Designing a minibinder for holo-[acyl-carrier-protein] synthase

The site on this target, holo-[acyl-carrier-protein] synthase from an unclassified Candidatus Margulisiibacteriota bacterium, mixes oily side chains with lysines and arginines. A binder must cover the nonpolar surface while accommodating the positive charges beside it. All structures here are computed, and every verdict on binding comes from evaluating a modelled interface, with nothing measured.

Target sequence: MIGIDIVEVSRIKKIIDAYGDKFLKKVFSAGEIKYSTVSPEMQYQRFAVRFAAKEAVVKALGTGFRTITWKDIEIVKNDMDKPLVKLSEKASTFCEQQGIKNIHVSLSHTRNYAVANVLLEKSYQGLSQ

Starting 76-residue binder: DEDVEFSPFASAEEIAAARRLFRALKRKMRRKRRRQGSDDVPVDFDDIMDVFDGSEDAEPGAYLYFLELAIAYANQ

The predicted pose of the binder on its target:
């Protein structure tokens, strides 16, 4: 199962300018906010691509933002600066019940556009019951 | 003033979902303004999120477009 999303960086900036911390704290974890704001020049691209990643995960799951919401899906970096999807306990339980072993993400952006691609890796459910 | 220019990448489903959410926001604000007796009651982010959280729309890409419509509405 694949999800893809593209987000115009200027649209994210416009929303952040209008709603500030209320929007940021609704959508992003403290860690995502910290990472994104480290570079003032890059902050909107970093927010935009993380937003695109959350939308791509939800598109791949087919749930919409009902069962799983933005803060249930956190984009983190490993020691090699590779983006990874970290799920809340609720979202992790939901994915396990759906036979989803792992969620892979690939992120890219330009000055003006952010894109996220998500691949759901299935468990061996067809062999076990 | 609904002067929001949708992205050329927006799907018809995303646009339709965003417009449904926006109509629900206008209904909510009409009720709120009536309760408070004022046309100058501002649209705040909690009003917007109440509409989104209560909606049956499952289209995830509609959210940004809904927020942009809400910004334009709030700035009138």
């Amino acid at each position: 199962m694949i999800g893809i999303d593209i987000v115009e960086v200027s649209r994210i900036k416009k929303i952040i300018d209008a709603y500030g911390d209320k929007f940021l704290k609704k959508v992003f974890s403290a860690g995502e906010i910290k990472y994104s704001t480290v570079s003032p020049e890059m902050q909107y691209q970093r927010f935009a691509v993380r937003f695109a990643a959350k939308e791509a995960v939800v598109k791949a799951l087919g749930t919409g933002f009902r069962t799983i919401t933005w803060k249930d899906i956190e984009i983190v970096k490993n020691d090699m600066d590779k983006p990874l999807v970290k799920l809340s306990e609720k979202a992790s339980t939901f994915c396990e019940q759906q036979g989803i072993k792992n969620i892979h993400v690939s992120l890219s952006h330009t000055r003006n556009y952010a894109v996220a691609n998500v691949l759901l890796e299935k468990s061996y459910q067809g062999l076990s019951q | 003033d609904e002067d929001v220019e949708f992205s050329p990448f927006a799907s018809a489903e995303e646009i339709a979902a965003a417009r449904r959410l926006f109509r629900a926001l206008k209904r909510k604000m009409r009720r709120k303004r009536r309760r408070q007796g004022s046309d100058d009651v501002p649209v705040d982010f909690d009003d917007i999120m109440d509409v989104f959280d209560g909606s049956e729309d499952a289209e995830p890409g509609a959210y940004l477009y809904f927020l942009e419509l809400a910004i334009a509405y709030a700035n009138q």

Edits always refer to the binder, and each mutant is built from and compared with the best design so far.

1. Q: What happens with S11T in a loop and Y63L in helix 3? A: Predicted binding is stronger, and both edits are carried forward. Binder position 11 makes no lasting contact either way. Leucine at 63 rests against target F51 and W70, as tyrosine did. It may fit this nonpolar spot more easily, but the contacts cannot say which edit matters.

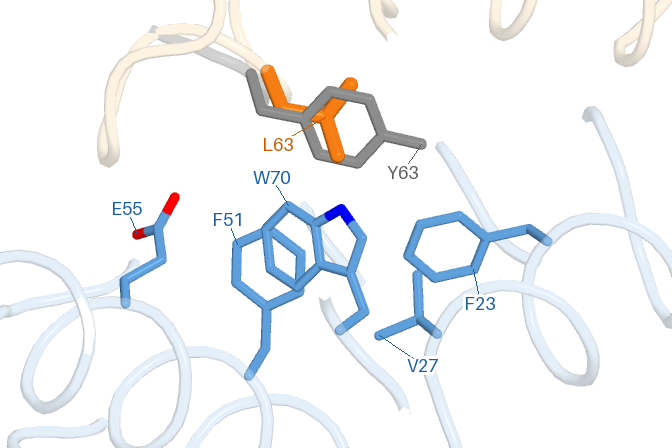
Y63L near target F23, F51 and W70, with the old side chain gray, the new one orange and target residues blue. Dashes in these pictures mark polar contacts in a single prediction; the description keeps to bonds found in a majority of the models.

2. Q: How do E56Q in a loop and L64G in helix 3 fare? A: The ranking holds level, so neither is kept. Binder position 56 loses its backbone hydrogen bond to target R66, and glycine gives up leucine's packing on target I12 and F51. A new salt bridge from binder E14 to target K59 may partly compensate.

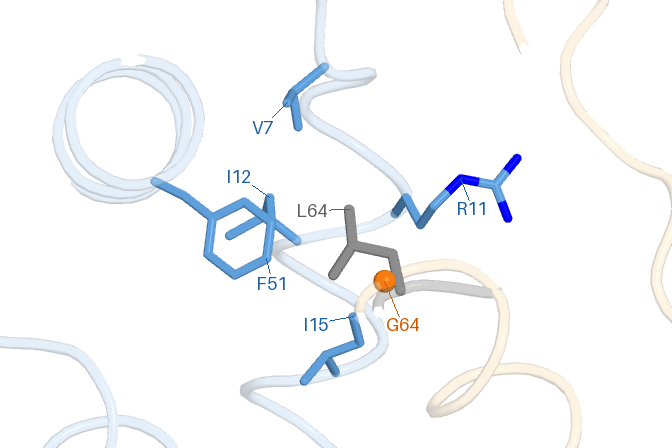
L64G beside target R11, I12, I15 and F51.

3. Q: What comes of adding hydroxyls through F6Y in a loop and F45Y in helix 2? A: The mutant ranks lower and is dropped. Position 6 loses a glancing contact with target R11. Tyrosine at 45 still meets target Y19, K22, F23 and K26, but binder D46 loses its salt bridge to K22. The hydroxyl may sit awkwardly there, though neither edit is tested alone.

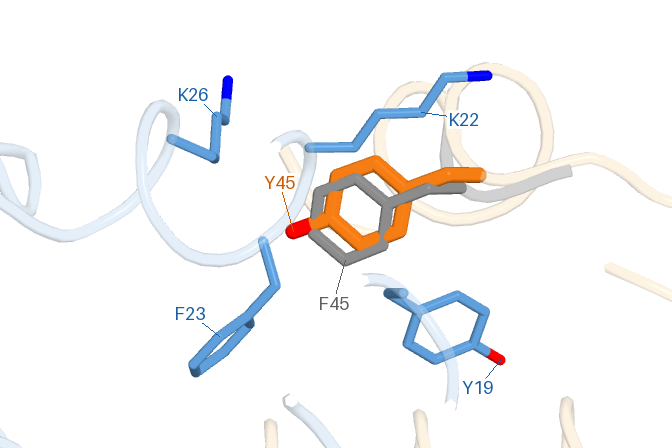
F45Y among target Y19, K22, F23 and K26.

4. Q: What about E59L in a loop with L63F in helix 3? A: Predicted binding is essentially unchanged, and the best design so far stands. Phenylalanine adds target F23 to its contacts with F51 and W70, while leucine at 59 cannot keep the salt bridge to target R66. Position 63 seems to have room for a ring.

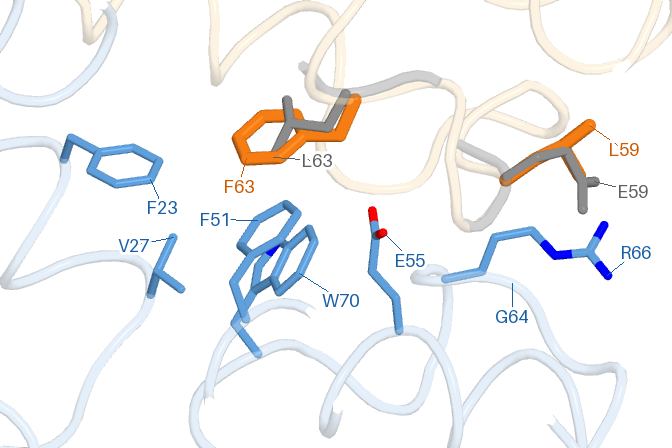
L63F and E59L with target F23, F51, R66 and W70.

5. Q: What follows from the loop edits F9G and P60R? A: They bring a predicted loss and are discarded. Glycine abandons contacts with target I6 and Y113. Proline lay against target E55, V58, K59 and F65, whereas arginine retains only K59, a like charge. Losing proline's compact, rigid ring plausibly contributes.

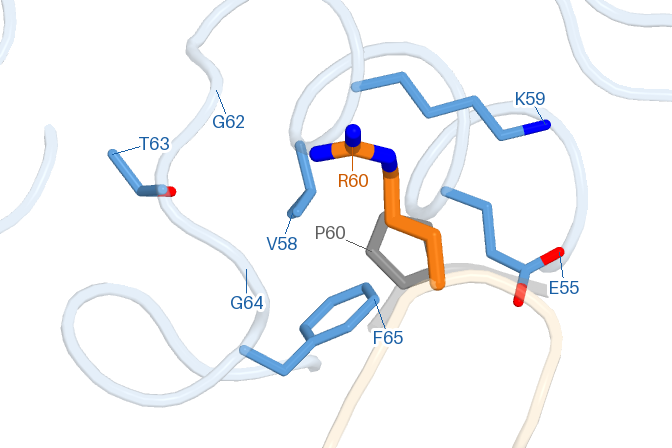
P60R near target E55, V58, K59 and F65.

6. Q: Where do I48V in helix 2 and E59R in a loop leave the design? A: It ranks about the same, and neither edit stays. The shorter valine only grazes target Y19. Arginine loses the salt bridge to target R66 and merely brushes target G64 and F65, suggesting that this bridge is dispensable.

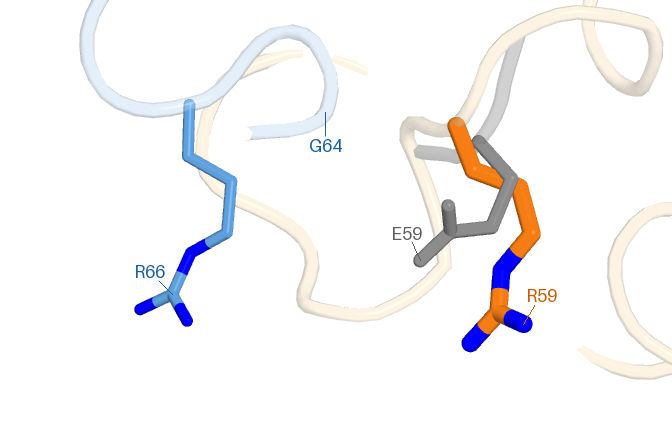
E59R near target G64 and R66.

7. Q: How does the binder respond to D53E in a loop and E68A in helix 3? A: The pair is expected to reduce affinity and is set aside. Glutamate at 53 preserves the salt bridge to target K26. Alanine at 68 loses bridges to target R11 and K14 and most of the packing on R11, making it the likelier cause.

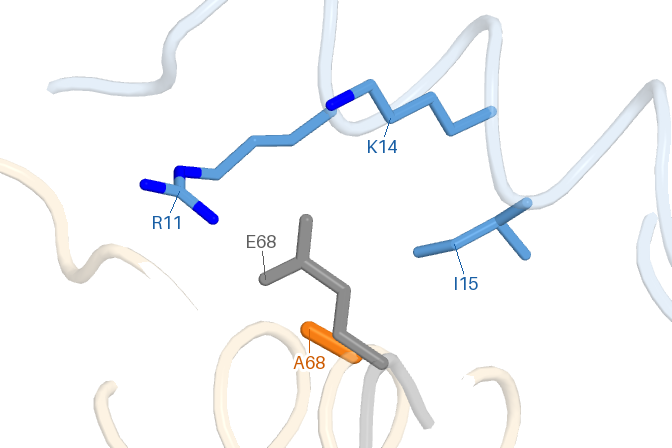
E68A beside target R11, K14 and I15.

8. Q: What do D46N in helix 2 and Y65F in helix 3 do? A: The prediction hardly moves, so they are not adopted. Neutral asparagine gives up the salt bridge to target K22, and the binder's ring at 65 still leans on target R11. Neither that bridge nor the tyrosine hydroxyl appears essential.

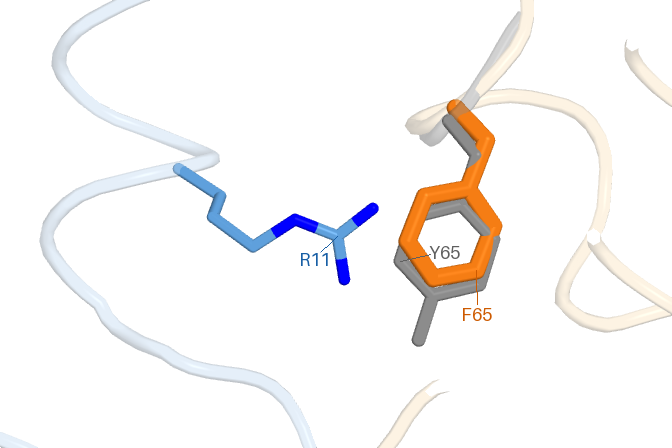
Y65F next to target R11.

9. Q: What is the effect of F9Y in a loop with F45M in helix 2? A: There is no clear predicted change, and the best design so far remains. Position 9 leaves target I6 and Y113. Methionine covers target Y19, K22 and F23 but misses K26, whose salt bridge switches from binder D53 to D46. A flexible nonpolar chain apparently can stand in for the ring at 45.

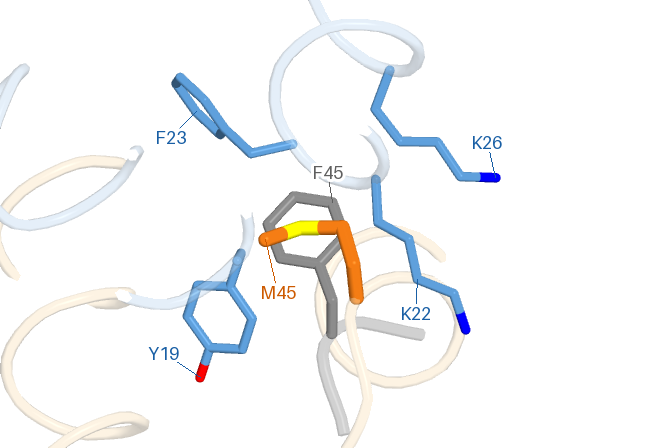
F45M among target Y19, K22, F23 and K26.

10. Q: How do F45D in helix 2 and L63M in helix 3 compare? A: Predicted binding is far weaker, and both are rejected. Aspartate keeps target Y19 and K22 but loses F23 and K26, while methionine keeps target W70 but loses F51. Despite the nearby lysines, a short charged group probably suits this aromatic patch poorly, although either edit could contribute.

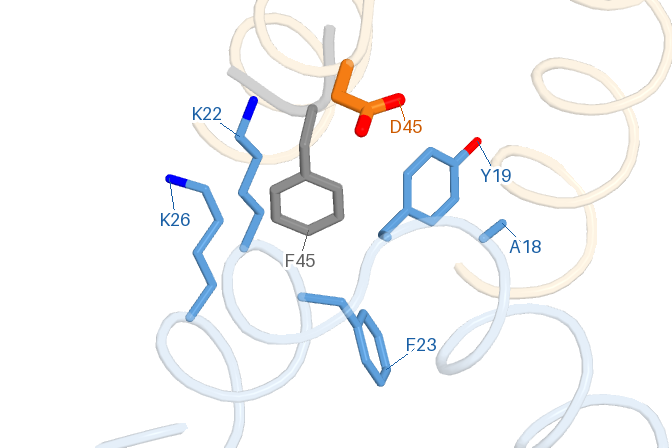
F45D near target Y19, K22, F23 and K26.

11. Q: What results from F52V in helix 2 and L67E in helix 3? A: The predicted loss is large, so neither is retained. Valine no longer reaches target F65 or W70. Glutamate loses target F23 and puts a charge against target I15. The binder's loop also loses hydrogen bonds to target E55 and F65. Reduced nonpolar cover and a partly buried charge are both plausible causes.

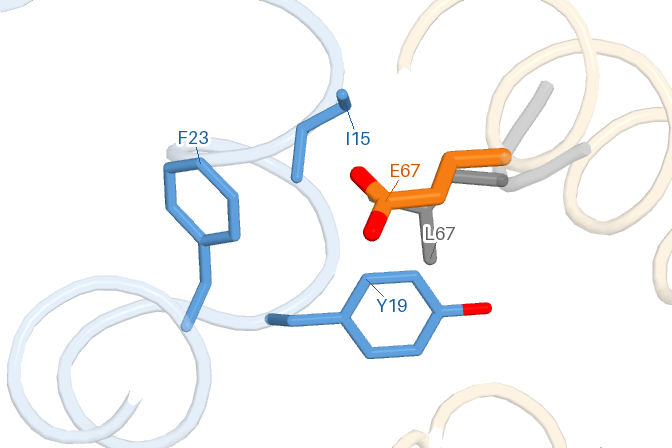
L67E beside target I15, Y19 and F23.

12. Q: What happens with S55Q in a loop and E68L in helix 3? A: The mutant ranks on a par with the best design so far, which stays. Position 55 skims target R66 either way. Leucine trades salt bridges for packing on target R11, K14 and I15. Set beside the alanine mutant, this suggests that reach at 68 can substitute for charge.

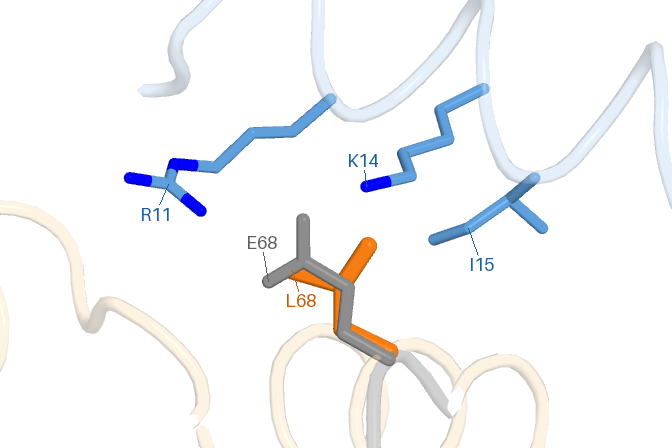
E68L beside target R11, K14 and I15.

13. Q: How do E59I in a loop and A62V in helix 3 perform? A: They are expected to enhance affinity, and both are carried forward. Isoleucine loses the salt bridge to target R66 and just brushes target G64 and F65, while valine makes a faint new contact with target E55. R66 now hydrogen-bonds to the backbone of binder G54 instead of E56. The loop may settle better, but these contacts do not clearly explain the gain.

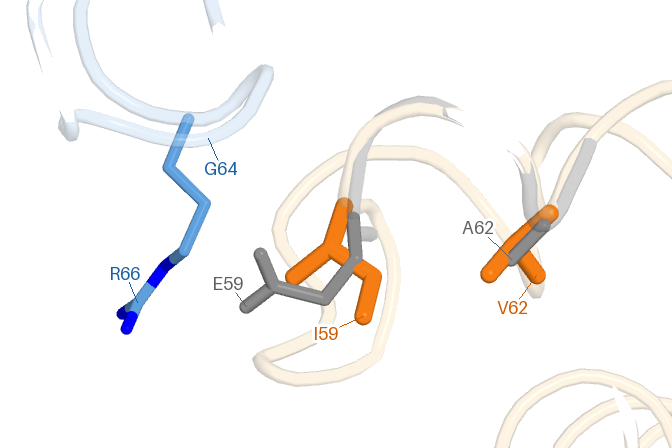
E59I and A62V, with target G64 and R66.

14. Q: What do the loop edits A58L and P60F bring? A: Predicted binding is weaker, and they are left behind. Position 58 loses its backbone hydrogen bond to target F65. Phenylalanine at 60 keeps target K59 but loses V58 and F65, and hydrogen bonds from binder G54 and G61 vanish. The bulkier residues probably disturb the loop's shape.

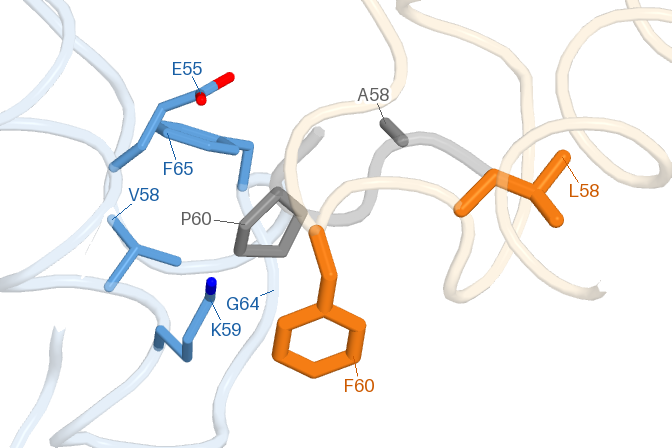
P60F and A58L near target V58, K59 and F65.

15. Q: What about P60I in a loop with L67W in helix 3? A: The mutant ranks far lower and is dropped. Proline sat on target V58, K59 and F65, and leucine on target I15, Y19 and F23. The new complex cannot be modelled reliably, so loop distortion and crowding by tryptophan are only guesses.

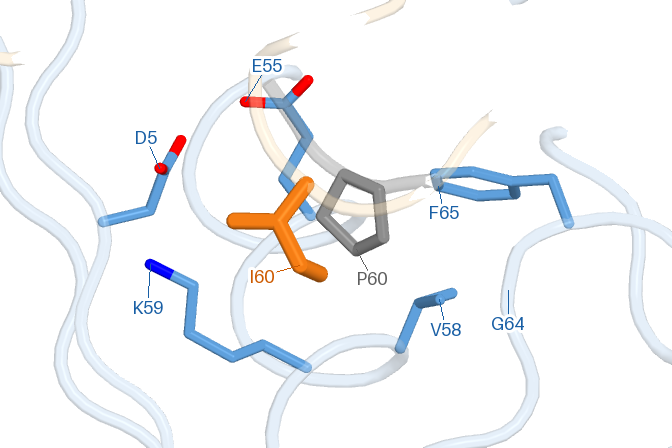
P60I with target V58, K59 and F65.

16. Q: How do A18S in helix 1 and F52W in helix 2 turn out? A: The result is a predicted gain, and both are kept. Binder position 18 has no stable target contact before or after. Phenylalanine at 52 had come to rest on target W70 alone, whereas tryptophan spans both F65 and W70. Its broader ring is the likelier explanation, though the edit is not isolated.

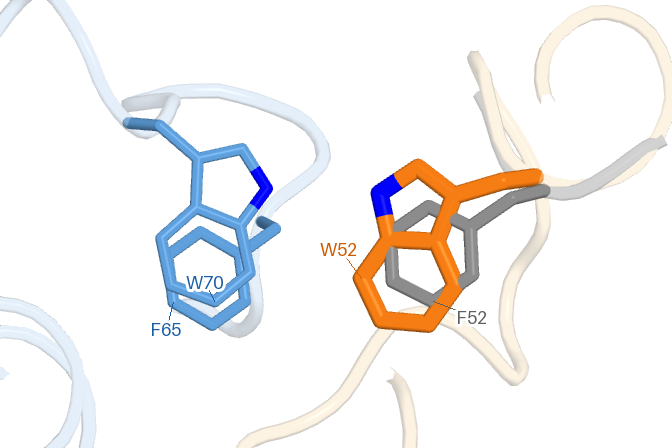
F52W beside target F65 and W70.

The best design overall carries S11T, A18S, F52W, E59I, A62V and Y63L. It ranks far above the start, and its interface is predicted with confidence.

Final sequence: DEDVEFSPFATAEEIAASRRLFRALKRKMRRKRRRQGSDDVPVDFDDIMDVWDGSEDAIPGVLLYFLELAIAYANQ

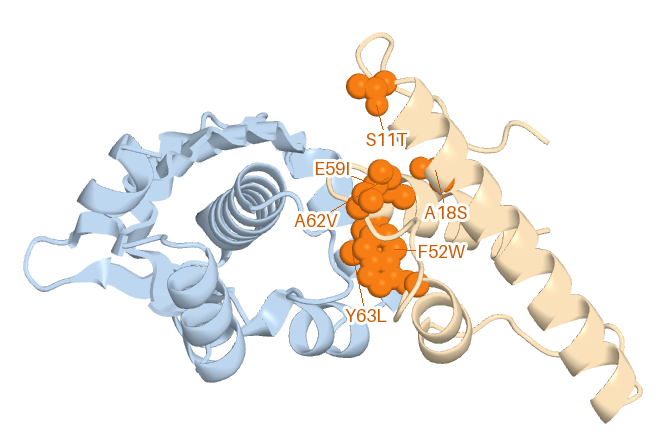
The whole final complex, with the target pale blue, the binder pale orange and side chains that differ from the start as orange spheres.

What does this target want from a binder? Since the edits came in pairs, the preferences are inferred. The predictions favor a nonpolar core: phenylalanine or methionine at binder position 45 against target Y19 and F23, a large aromatic at 52 across target F65 and W70, leucine or phenylalanine at 63 on target F51 and W70, and leucine at 67 on target I15, Y19 and F23. They also favor proline at 60, in a loop whose backbone hydrogen-bonds to target E55, F65 and R66. Position 68 seems to need a side chain that reaches target R11, whether glutamate or leucine, while the salt bridges from 46 and 59 look optional. The models argue against charges at 45 or 67, tyrosine at 45, tryptophan at 67, small side chains at 52 or 68, and replacing P60.